# Mutating a nanobody against a putative thioesterase

Target, a putative thioesterase from Pseudomonadota: MSRLPPSGRSRFVAFMELQTRWEDNDIYGHMNNVVHYKLFDTAVNQWLIEAGLLDPLNGSMIGLVVETGCRYHAEAAFPDRISAGIAVERLGGSSVTYEIGLYRNEAQKAFADGRFVHVYVDKATRRPVALPELWREKLAEICR

Starting nanobody, numbered sequentially along the chain: EVQLVESGGGLVQAGGSLRLSCVASGISIDDDVLAWYRQPPGNERDWVATIYKELTRYADSVKGRFTVSRDNAKNTLYLQMNSLEPEDTATYYCWDHNNRIWGQGTLVTVSS

Co-folded model of the target and the binder:
Amino acid sequence: MSRLPPSGRSRFVAFMELQTRWEDNDIYGHMNNVVHYKLFDTAVNQWLIEAGLLDPLNGSMIGLVVETGCRYHAEAAFPDRISAGIAVERLGGSSVTYEIGLYRNEAQKAFADGRFVHVYVDKATRRPVALPELWREKLAEICR
Amino acid sequence: EVQLVESGGGLVQAGGSLRLSCVASGISIDDDVLAWYRQPPGNERDWVATIYKELTRYADSVKGRFTVSRDNAKNTLYLQMNSLEPEDTATYYCWDHNNRIWGQGTLVTVSS
């Protein structure tokens, strides 16, 4: 089986600009492999907040991560600038599968890409909730 | 039984037009996020277009040539393909985000 090539920017619909940090680098000067998951998580939640959907402090609905996966294609490091491309692969009743590609600086090929699955639940009860119409409308704007 | 069935594929000369249909049965596609994908021979499925209510989005390679639409009364998704090019040759599939269902596909061949 051949390995899938790195995602190009045209695969994604929305882009979030993120920063690297000194502490992201391991002792050998490369981004520690756990940092990629933090970037996925940040990119998705930042998009949700900027879209006016998620209110982490006062909202009654939160996203629980139920699955995430990452393919590593190239290295990145502080002080690279990160552009995170986001698209929705699946928009379900209470779950969303996000596709994310991470791009360093001006690169056109992702240094990492993967999938990030949320199930949205009531904050108090932790039971899955149907996505409100506003959520569905905004998420549909980045569906593929 | 829940299924999506594409039709309308065939052989067409470059510059021609074709209209694909995707009929849903066993479910209603009202309020669903629906998409068209295509799979060129020997390649991965590529996204073509998405529709949700009035919102439509298209891949750059088909913008201005293809139009996605829906008829909720007929439970049908459409893809109008104009100014077809040989690179549009593929099996076309419809995708329902809500129900997580693919159709069986309809082959479109565009000859020079």

All structures and outcomes described here were predicted by computation, and none was measured in an experiment.

## 1. p.Thr50Asp and p.Arg100Gln

Introducing p.Thr50Asp and p.Arg100Gln into the starting nanobody, the initial reference, sharply decreased its predicted affinity. Binder Thr50 in CDR2 had grazed target Cys143 and Arg144, while Arg100 in CDR3 had lain against the like-charged target Arg90. The variant could not be placed reliably on the target. Glutamine should have eased that repulsion, so a negative charge beside the target's C-terminus was the likelier, though unproven, problem.

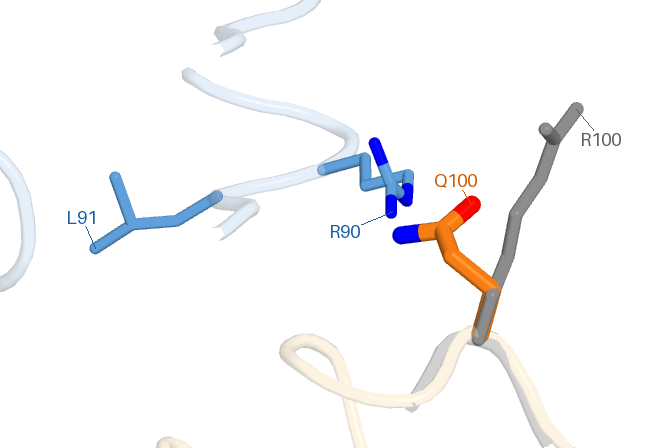
Binder p.Arg100Gln overlaid on the reference pose near target Arg90 and Leu91, with the old side chain gray, the new one orange and target residues blue. Dashes in these pictures mark polar contacts in a single prediction; the text follows the consensus of the predictions, so the two can differ.

## 2. p.Ala35Gly and p.Lys53Glu

The p.Ala35Gly and p.Lys53Glu variant was predicted to bind far less avidly than the reference. Binder Ala35 in CDR1 had only brushed target Arg144, but Lys53 in CDR2 had formed a salt bridge with target Glu133. No dependable complex emerged. Reversing the charge beside an acidic helix plausibly turned attraction into repulsion, although the glycine may also have contributed.

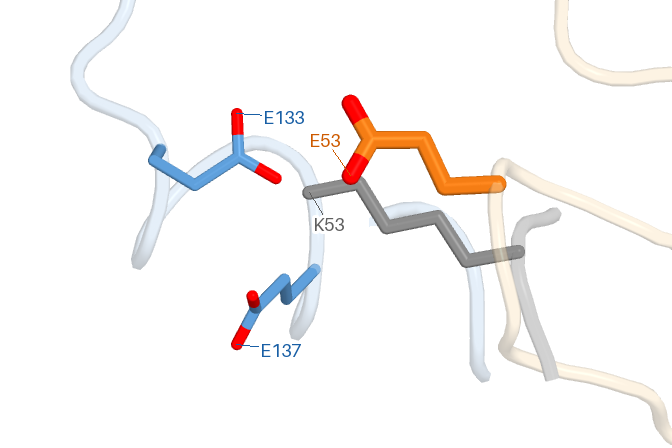
Binder p.Lys53Glu beside target Glu133 and Glu137.

## 3. p.Thr50Asn and p.Tyr52Arg

The sequence containing p.Thr50Asn and p.Tyr52Arg bound much more loosely than the reference in the model, with no clear orientation. Binder Tyr52 in CDR2 had hydrogen-bonded to target Glu133 and rested on Arg136, Glu137 and Ala140 of the same helix. Arginine could in principle pair with the glutamates, but it lacked the ring and brought positive charge near target Arg136. The effect of Asn50 could not be separated.

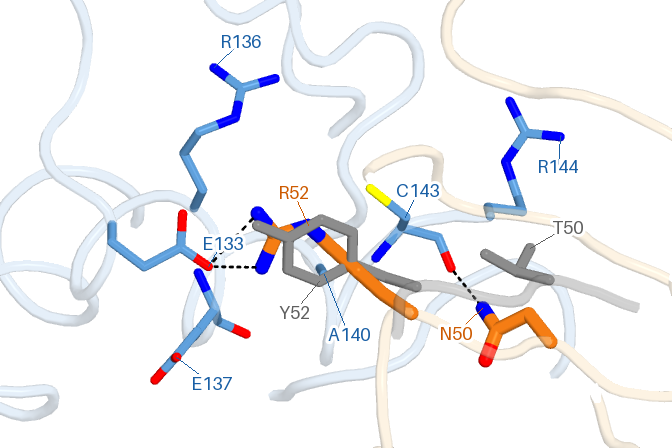
Binder p.Tyr52Arg and p.Thr50Asn with target Glu133, Arg136, Glu137, Ala140, Cys143 and Arg144.

## 4. p.Tyr52Trp and p.Leu55Gln

In the p.Tyr52Trp and p.Leu55Gln variant, predicted recognition of the target was poorer than in the reference. Binder Leu55 in CDR2 had covered target Ala140 and Glu141, just along the helix from the tyrosine's site. Tryptophan kept an aromatic ring but dropped the hydroxyl, and glutamine made a hydrophobic contact polar. Either might explain why the binding geometry became uncertain.

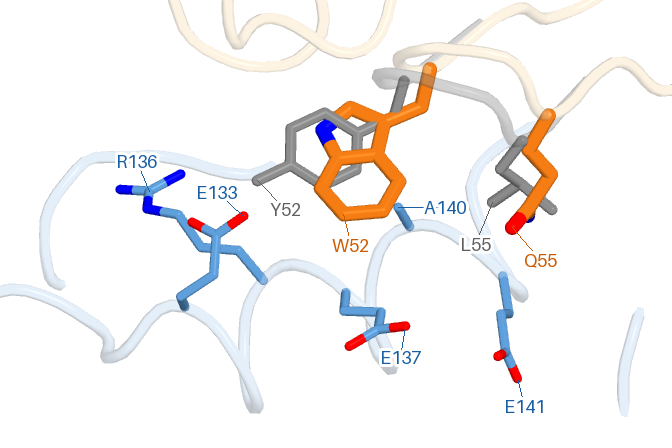
Binder p.Tyr52Trp and p.Leu55Gln along the target helix from Glu133 to Glu141.

## 5. p.Asp31Tyr and p.His97Phe

Introducing p.Asp31Tyr and p.His97Phe greatly decreased the modelled affinity and left no trustworthy pose. Binder Asp31 in CDR1 had made only glancing contact with target Arg136. His97 in CDR3 had hydrogen-bonded to the backbone of target Glu89, Leu91 and Arg144, and nestled against Glu89, Arg90 and Cys143. Phenylalanine has no ring nitrogens to make such bonds, which probably mattered more than the peripheral change.

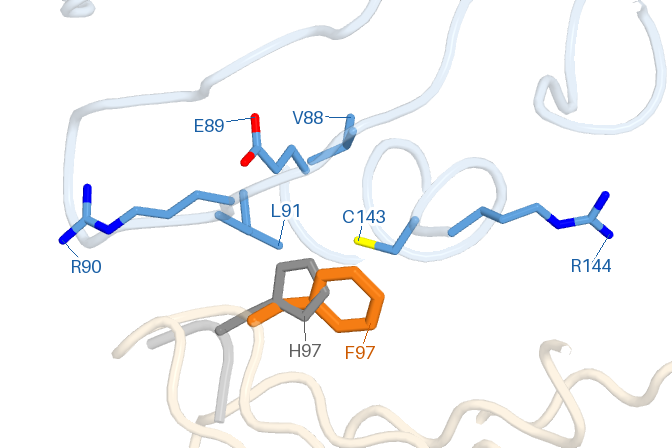
Binder p.His97Phe among target Glu89, Arg90, Leu91, Cys143 and Arg144.

## 6. p.Tyr52Trp

The p.Tyr52Trp variant was expected to bind far less avidly than the reference. With no partner mutation, this change alone was enough to unsettle the modelled complex. An aromatic ring was evidently insufficient: the larger indole may have fitted poorly over target Arg136, Glu137 and Ala140, and it had no hydroxyl to offer Glu133.

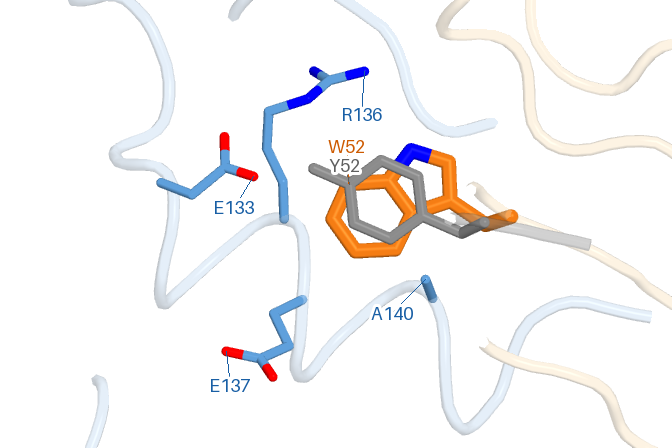
Binder p.Tyr52Trp facing target Glu133, Arg136, Glu137 and Ala140.

## 7. p.Ala35Ser and p.Tyr52Trp

The sequence containing p.Ala35Ser and p.Tyr52Trp was predicted to bind more loosely than the reference. Serine added a hydroxyl where binder Ala35 had skimmed target Arg144, while the tyrosine's contacts with the helix were again given up. The setback was smaller than with tryptophan alone, but neither variant had a reliable pose, so the contacts could not explain the difference.

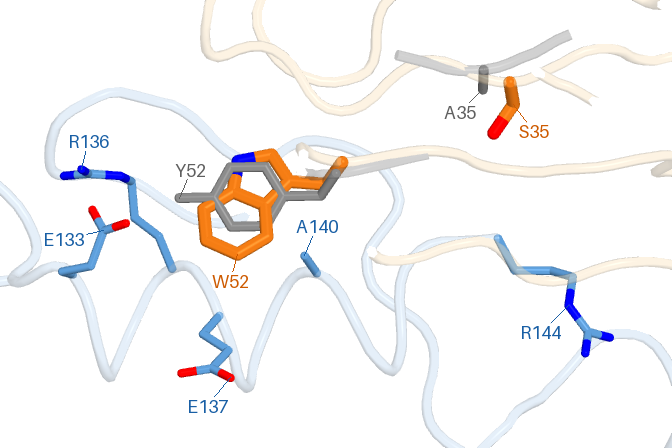
Binder p.Tyr52Trp and p.Ala35Ser with target Glu133, Arg136, Glu137, Ala140 and Arg144.

## 8. p.Tyr52Lys

In the p.Tyr52Lys variant, modelled recognition was much poorer than in the reference, and the nanobody found no well-defined position. Lysine offered a positive charge to target Glu133 and Glu137, but its flexible chain presumably could not replace a flat ring lying on the helix. This site appeared to need shape as well as a polar tip.

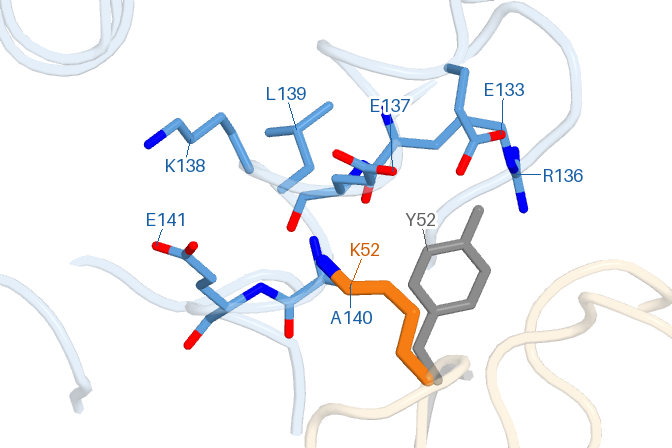
Binder p.Tyr52Lys overlaid on the reference pose near target Glu133, Arg136, Glu137 and Ala140.

## 9. p.Arg57Gln

Introducing p.Arg57Gln decreased the predicted affinity by a large margin. Binder Arg57 in CDR2 had leaned on target Val13 and Glu141 and hydrogen-bonded to the backbone of Glu141 and Cys143. The variant yielded no credible arrangement. Backbone carbonyls exposed at the end of a helix suit a positively charged donor, and the shorter, neutral glutamine probably could not span them.

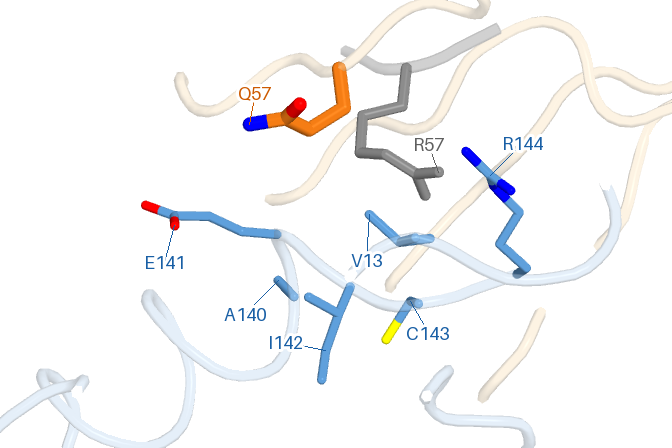
Binder p.Arg57Gln near target Val13, Glu141 and Cys143.

## 10. p.Lys53Tyr and p.His97Ile

The p.Lys53Tyr and p.His97Ile variant was predicted to bind much less avidly than the reference, and its placement was unresolved. Tyrosine removed the charge that had paired with target Glu133. Isoleucine removed the polar ring that had linked the target's Glu89–Leu91 strand to its C-terminus. Both losses were plausible causes, and their shares remained unknown.

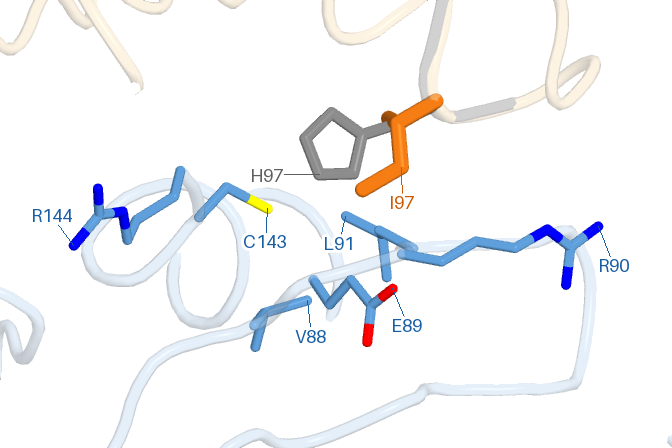
Binder p.His97Ile overlaid on the reference pose near target Glu89, Leu91, Cys143 and Arg144.

## 11. p.Ala35Trp and p.Arg100Trp

The sequence containing p.Ala35Trp and p.Arg100Trp was modelled as binding far more loosely than the reference, without a convincing pose. Tryptophan at binder position 100 might have stacked on target Arg90 instead of repelling it. However, a bulky ring replacing the small Ala35 could have crowded target Arg144 or the nanobody's own fold, and bulk may have been unwelcome at both sites.

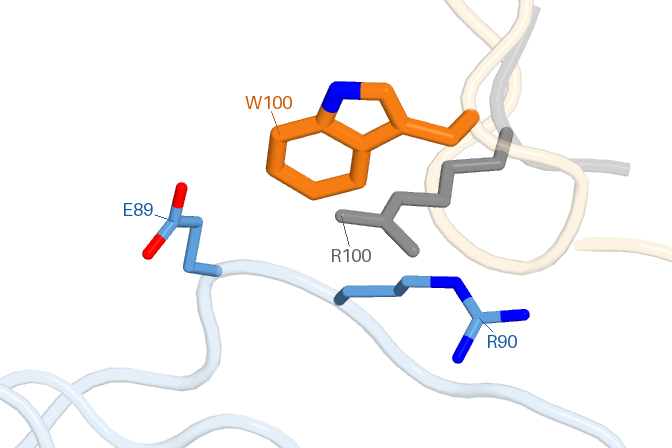
Binder p.Arg100Trp overlaid on the reference pose beside target Glu89 and Arg90.

## 12. p.Tyr52Gln and p.Lys53Arg

In the p.Tyr52Gln and p.Lys53Arg variant, computed recognition fell far below that of the reference, and the complex was poorly defined. Arginine preserved the positive charge facing target Glu133, and glutamine could still form hydrogen bonds, but the ring on the helix was gone. Given the other substitutions of binder Tyr52, that loss was the likelier cause.

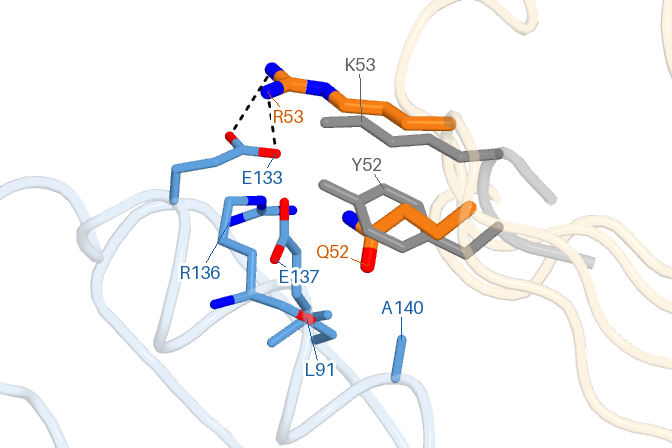
Binder p.Tyr52Gln and p.Lys53Arg near target Glu133, Arg136, Glu137 and Ala140.

## 13. p.Leu55Phe and p.His97Val

Introducing p.Leu55Phe and p.His97Val steeply decreased the expected affinity, and no binding mode stood out. Phenylalanine enlarged the hydrophobic side chain over target Ala140 and Glu141, while valine could not reproduce the histidine's bonds to the target backbone. Like phenylalanine and isoleucine at binder position 97, it suggested a need for polar atoms, although each had come with a second mutation.

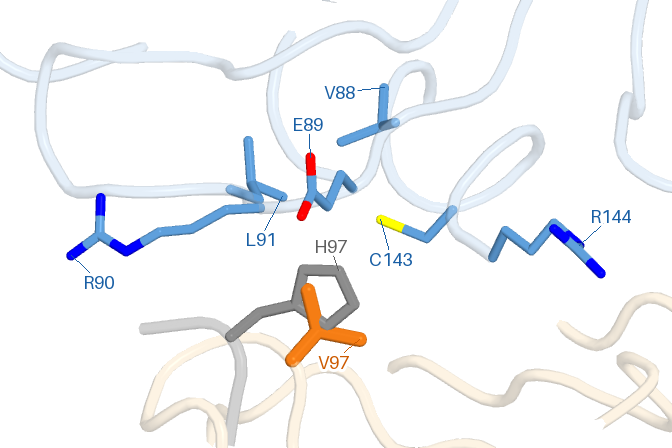
Binder p.His97Val among target Glu89, Arg90, Leu91, Cys143 and Arg144.

## 14. p.Val33Thr and p.Arg100Glu

The p.Val33Thr and p.Arg100Glu variant was predicted to bind more avidly than the reference, and it became the new reference. Binder Val33 in CDR1 had sat against target Cys143, whereas threonine lightly touched Leu91, Ala140 and Cys143. Glu100 settled on target Gly92 and formed no salt bridge with Arg90, so relief of the old repulsion was a plausible, though not isolated, benefit. The gain came even though binder Tyr37 lost its hydrogen bond to the backbone of target Arg144 and binder His97 drew away from target Glu89.

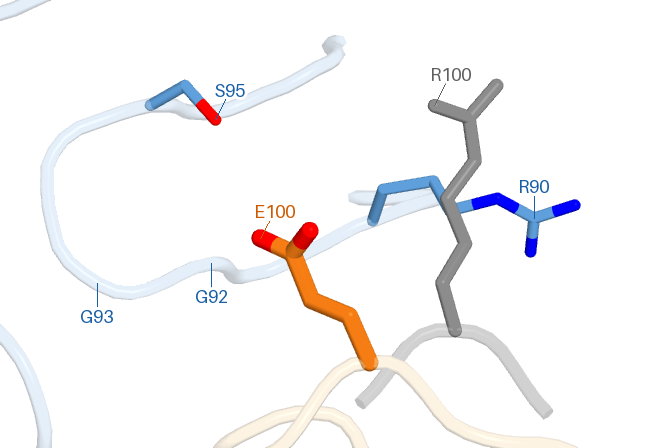
Binder p.Arg100Glu near target Arg90, Gly92, Gly93 and Ser95.

## 15. p.His97Asn and p.Glu100Leu

The sequence containing p.His97Asn and p.Glu100Leu bound far more loosely in the prediction than the new reference, and could not be positioned with confidence. Binder His97 had contacted target Arg90, Leu91 and Cys143 and bonded to the backbone of Leu91 and Arg144. Asparagine was polar but perhaps too short to bridge these segments. Leucine also put a hydrophobic group by the target's Gly92 loop, so the cause stayed ambiguous.

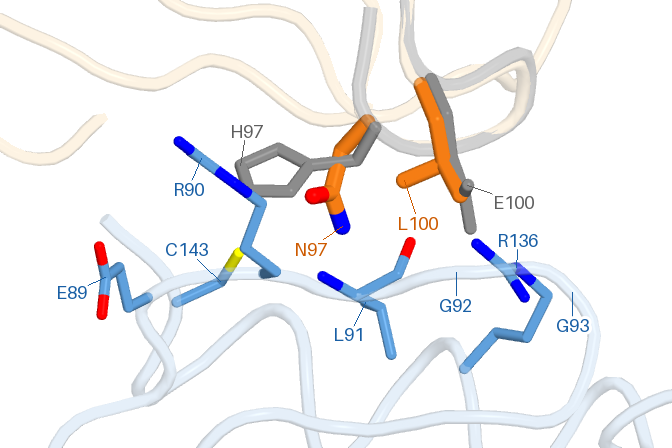
Binder p.His97Asn and p.Glu100Leu overlaid on the reference pose near target Arg90, Leu91, Gly92 and Cys143.

## 16. p.Thr50Glu and p.Trp95Gln

In the p.Thr50Glu and p.Trp95Gln variant, predicted recognition was much poorer than in the reference, with no reliable structure for the complex. In the reference, binder Thr50 had touched target Arg144 and hydrogen-bonded to its backbone, and Trp95 in CDR3 had supported target Arg90. Glutamine removed that aromatic surface. Glutamate, like aspartate and asparagine before it, may have fitted the target's C-terminus less well than threonine.

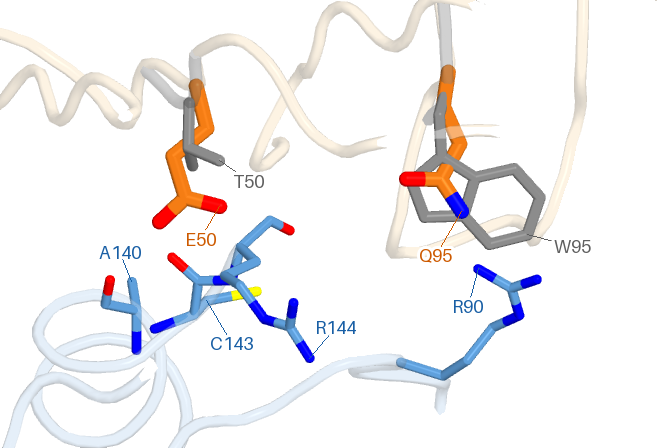
Binder p.Thr50Glu and p.Trp95Gln overlaid on the reference pose near target Arg90, Cys143 and Arg144.

## 17. p.Glu100Gly

Introducing p.Glu100Gly increased the predicted affinity, and this variant became the reference. The glutamate's contact with target Gly92 disappeared, and glycine merely skirted Arg90. The gains lay elsewhere: binder Tyr37 recovered its hydrogen bond to the backbone of target Arg144, and binder Trp95 and His97 each bonded to the backbone of target Glu89. Removing the side chain probably let CDR3 seat more closely against the target strand.

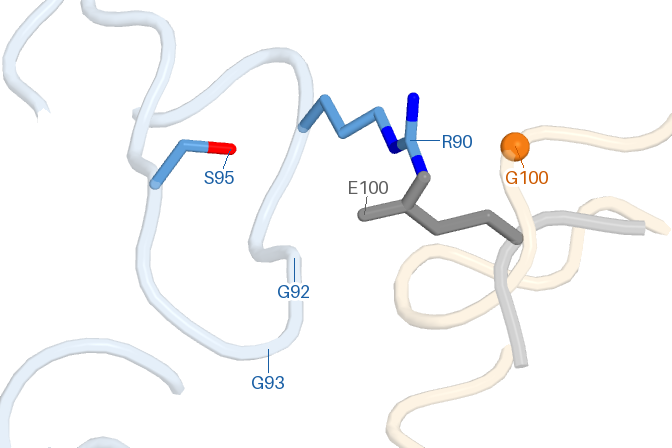
Binder p.Glu100Gly near target Arg90, Gly92, Gly93 and Ser95.

## 18. p.Asp31Asn and p.Asn99Ser

The p.Asp31Asn and p.Asn99Ser variant was expected to bind more avidly than the reference, and both mutations were kept. Binder position 31 made no persistent target contact before or after. In CDR3, Asn99 had only brushed target Arg90, whereas Ser99 hydrogen-bonded to it through its own backbone. The smaller side chain may have helped the loop approach, though an indirect effect of Asn31 was not excluded.

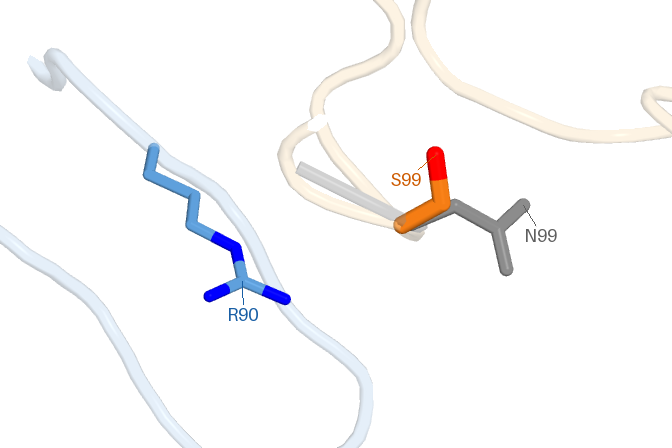
Binder p.Asn99Ser beside target Arg90.

## The final design and what the target favors

The best design carried p.Asp31Asn, p.Val33Thr, p.Asn99Ser and p.Arg100Gly. It had a confidently modelled interface and was predicted to bind far better than the starting nanobody.

Final sequence: EVQLVESGGGLVQAGGSLRLSCVASGISIDNDTLAWYRQPPGNERDWVATIYKELTRYADSVKGRFTVSRDNAKNTLYLQMNSLEPEDTATYYCWDHNSGIWGQGTLVTVSS

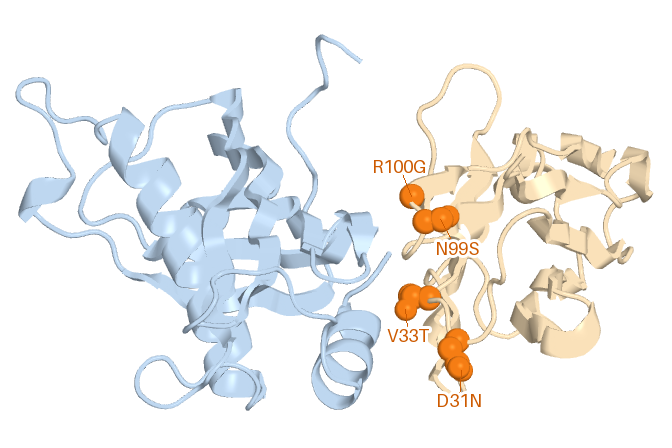
The final complex, with the target pale blue, the binder pale orange and the side chains that differ from the start as orange spheres.

Along the target's Glu133–Glu141 helix, the predictions favored a tyrosine at binder position 52, a positive charge at 53 for Glu133, and a hydrophobic leucine at 55. Arg57 gripped the backbone at the helix end. Single mutations showed the importance of Tyr52 and Arg57, while the evidence for positions 53 and 55 came only from pairs.

The target's C-terminal Cys143 and Arg144 were held by binder Thr33, the aromatic framework residues Tyr37 and Trp47, and His97, whose polar ring also reached the Glu89–Leu91 strand. Along that strand, the predictions favored aromatic Trp95 against target Arg90, backbone hydrogen bonds to Arg90 from binder residues 97 to 99, and small side chains at 99 and 100.

The models argued against replacing binder Tyr52 or shortening Arg57. Less directly, they disfavored replacing His97, changing Ala35 or Thr50, placing an acid at 53, and putting a bulky or positively charged side chain at 100, next to target Arg90.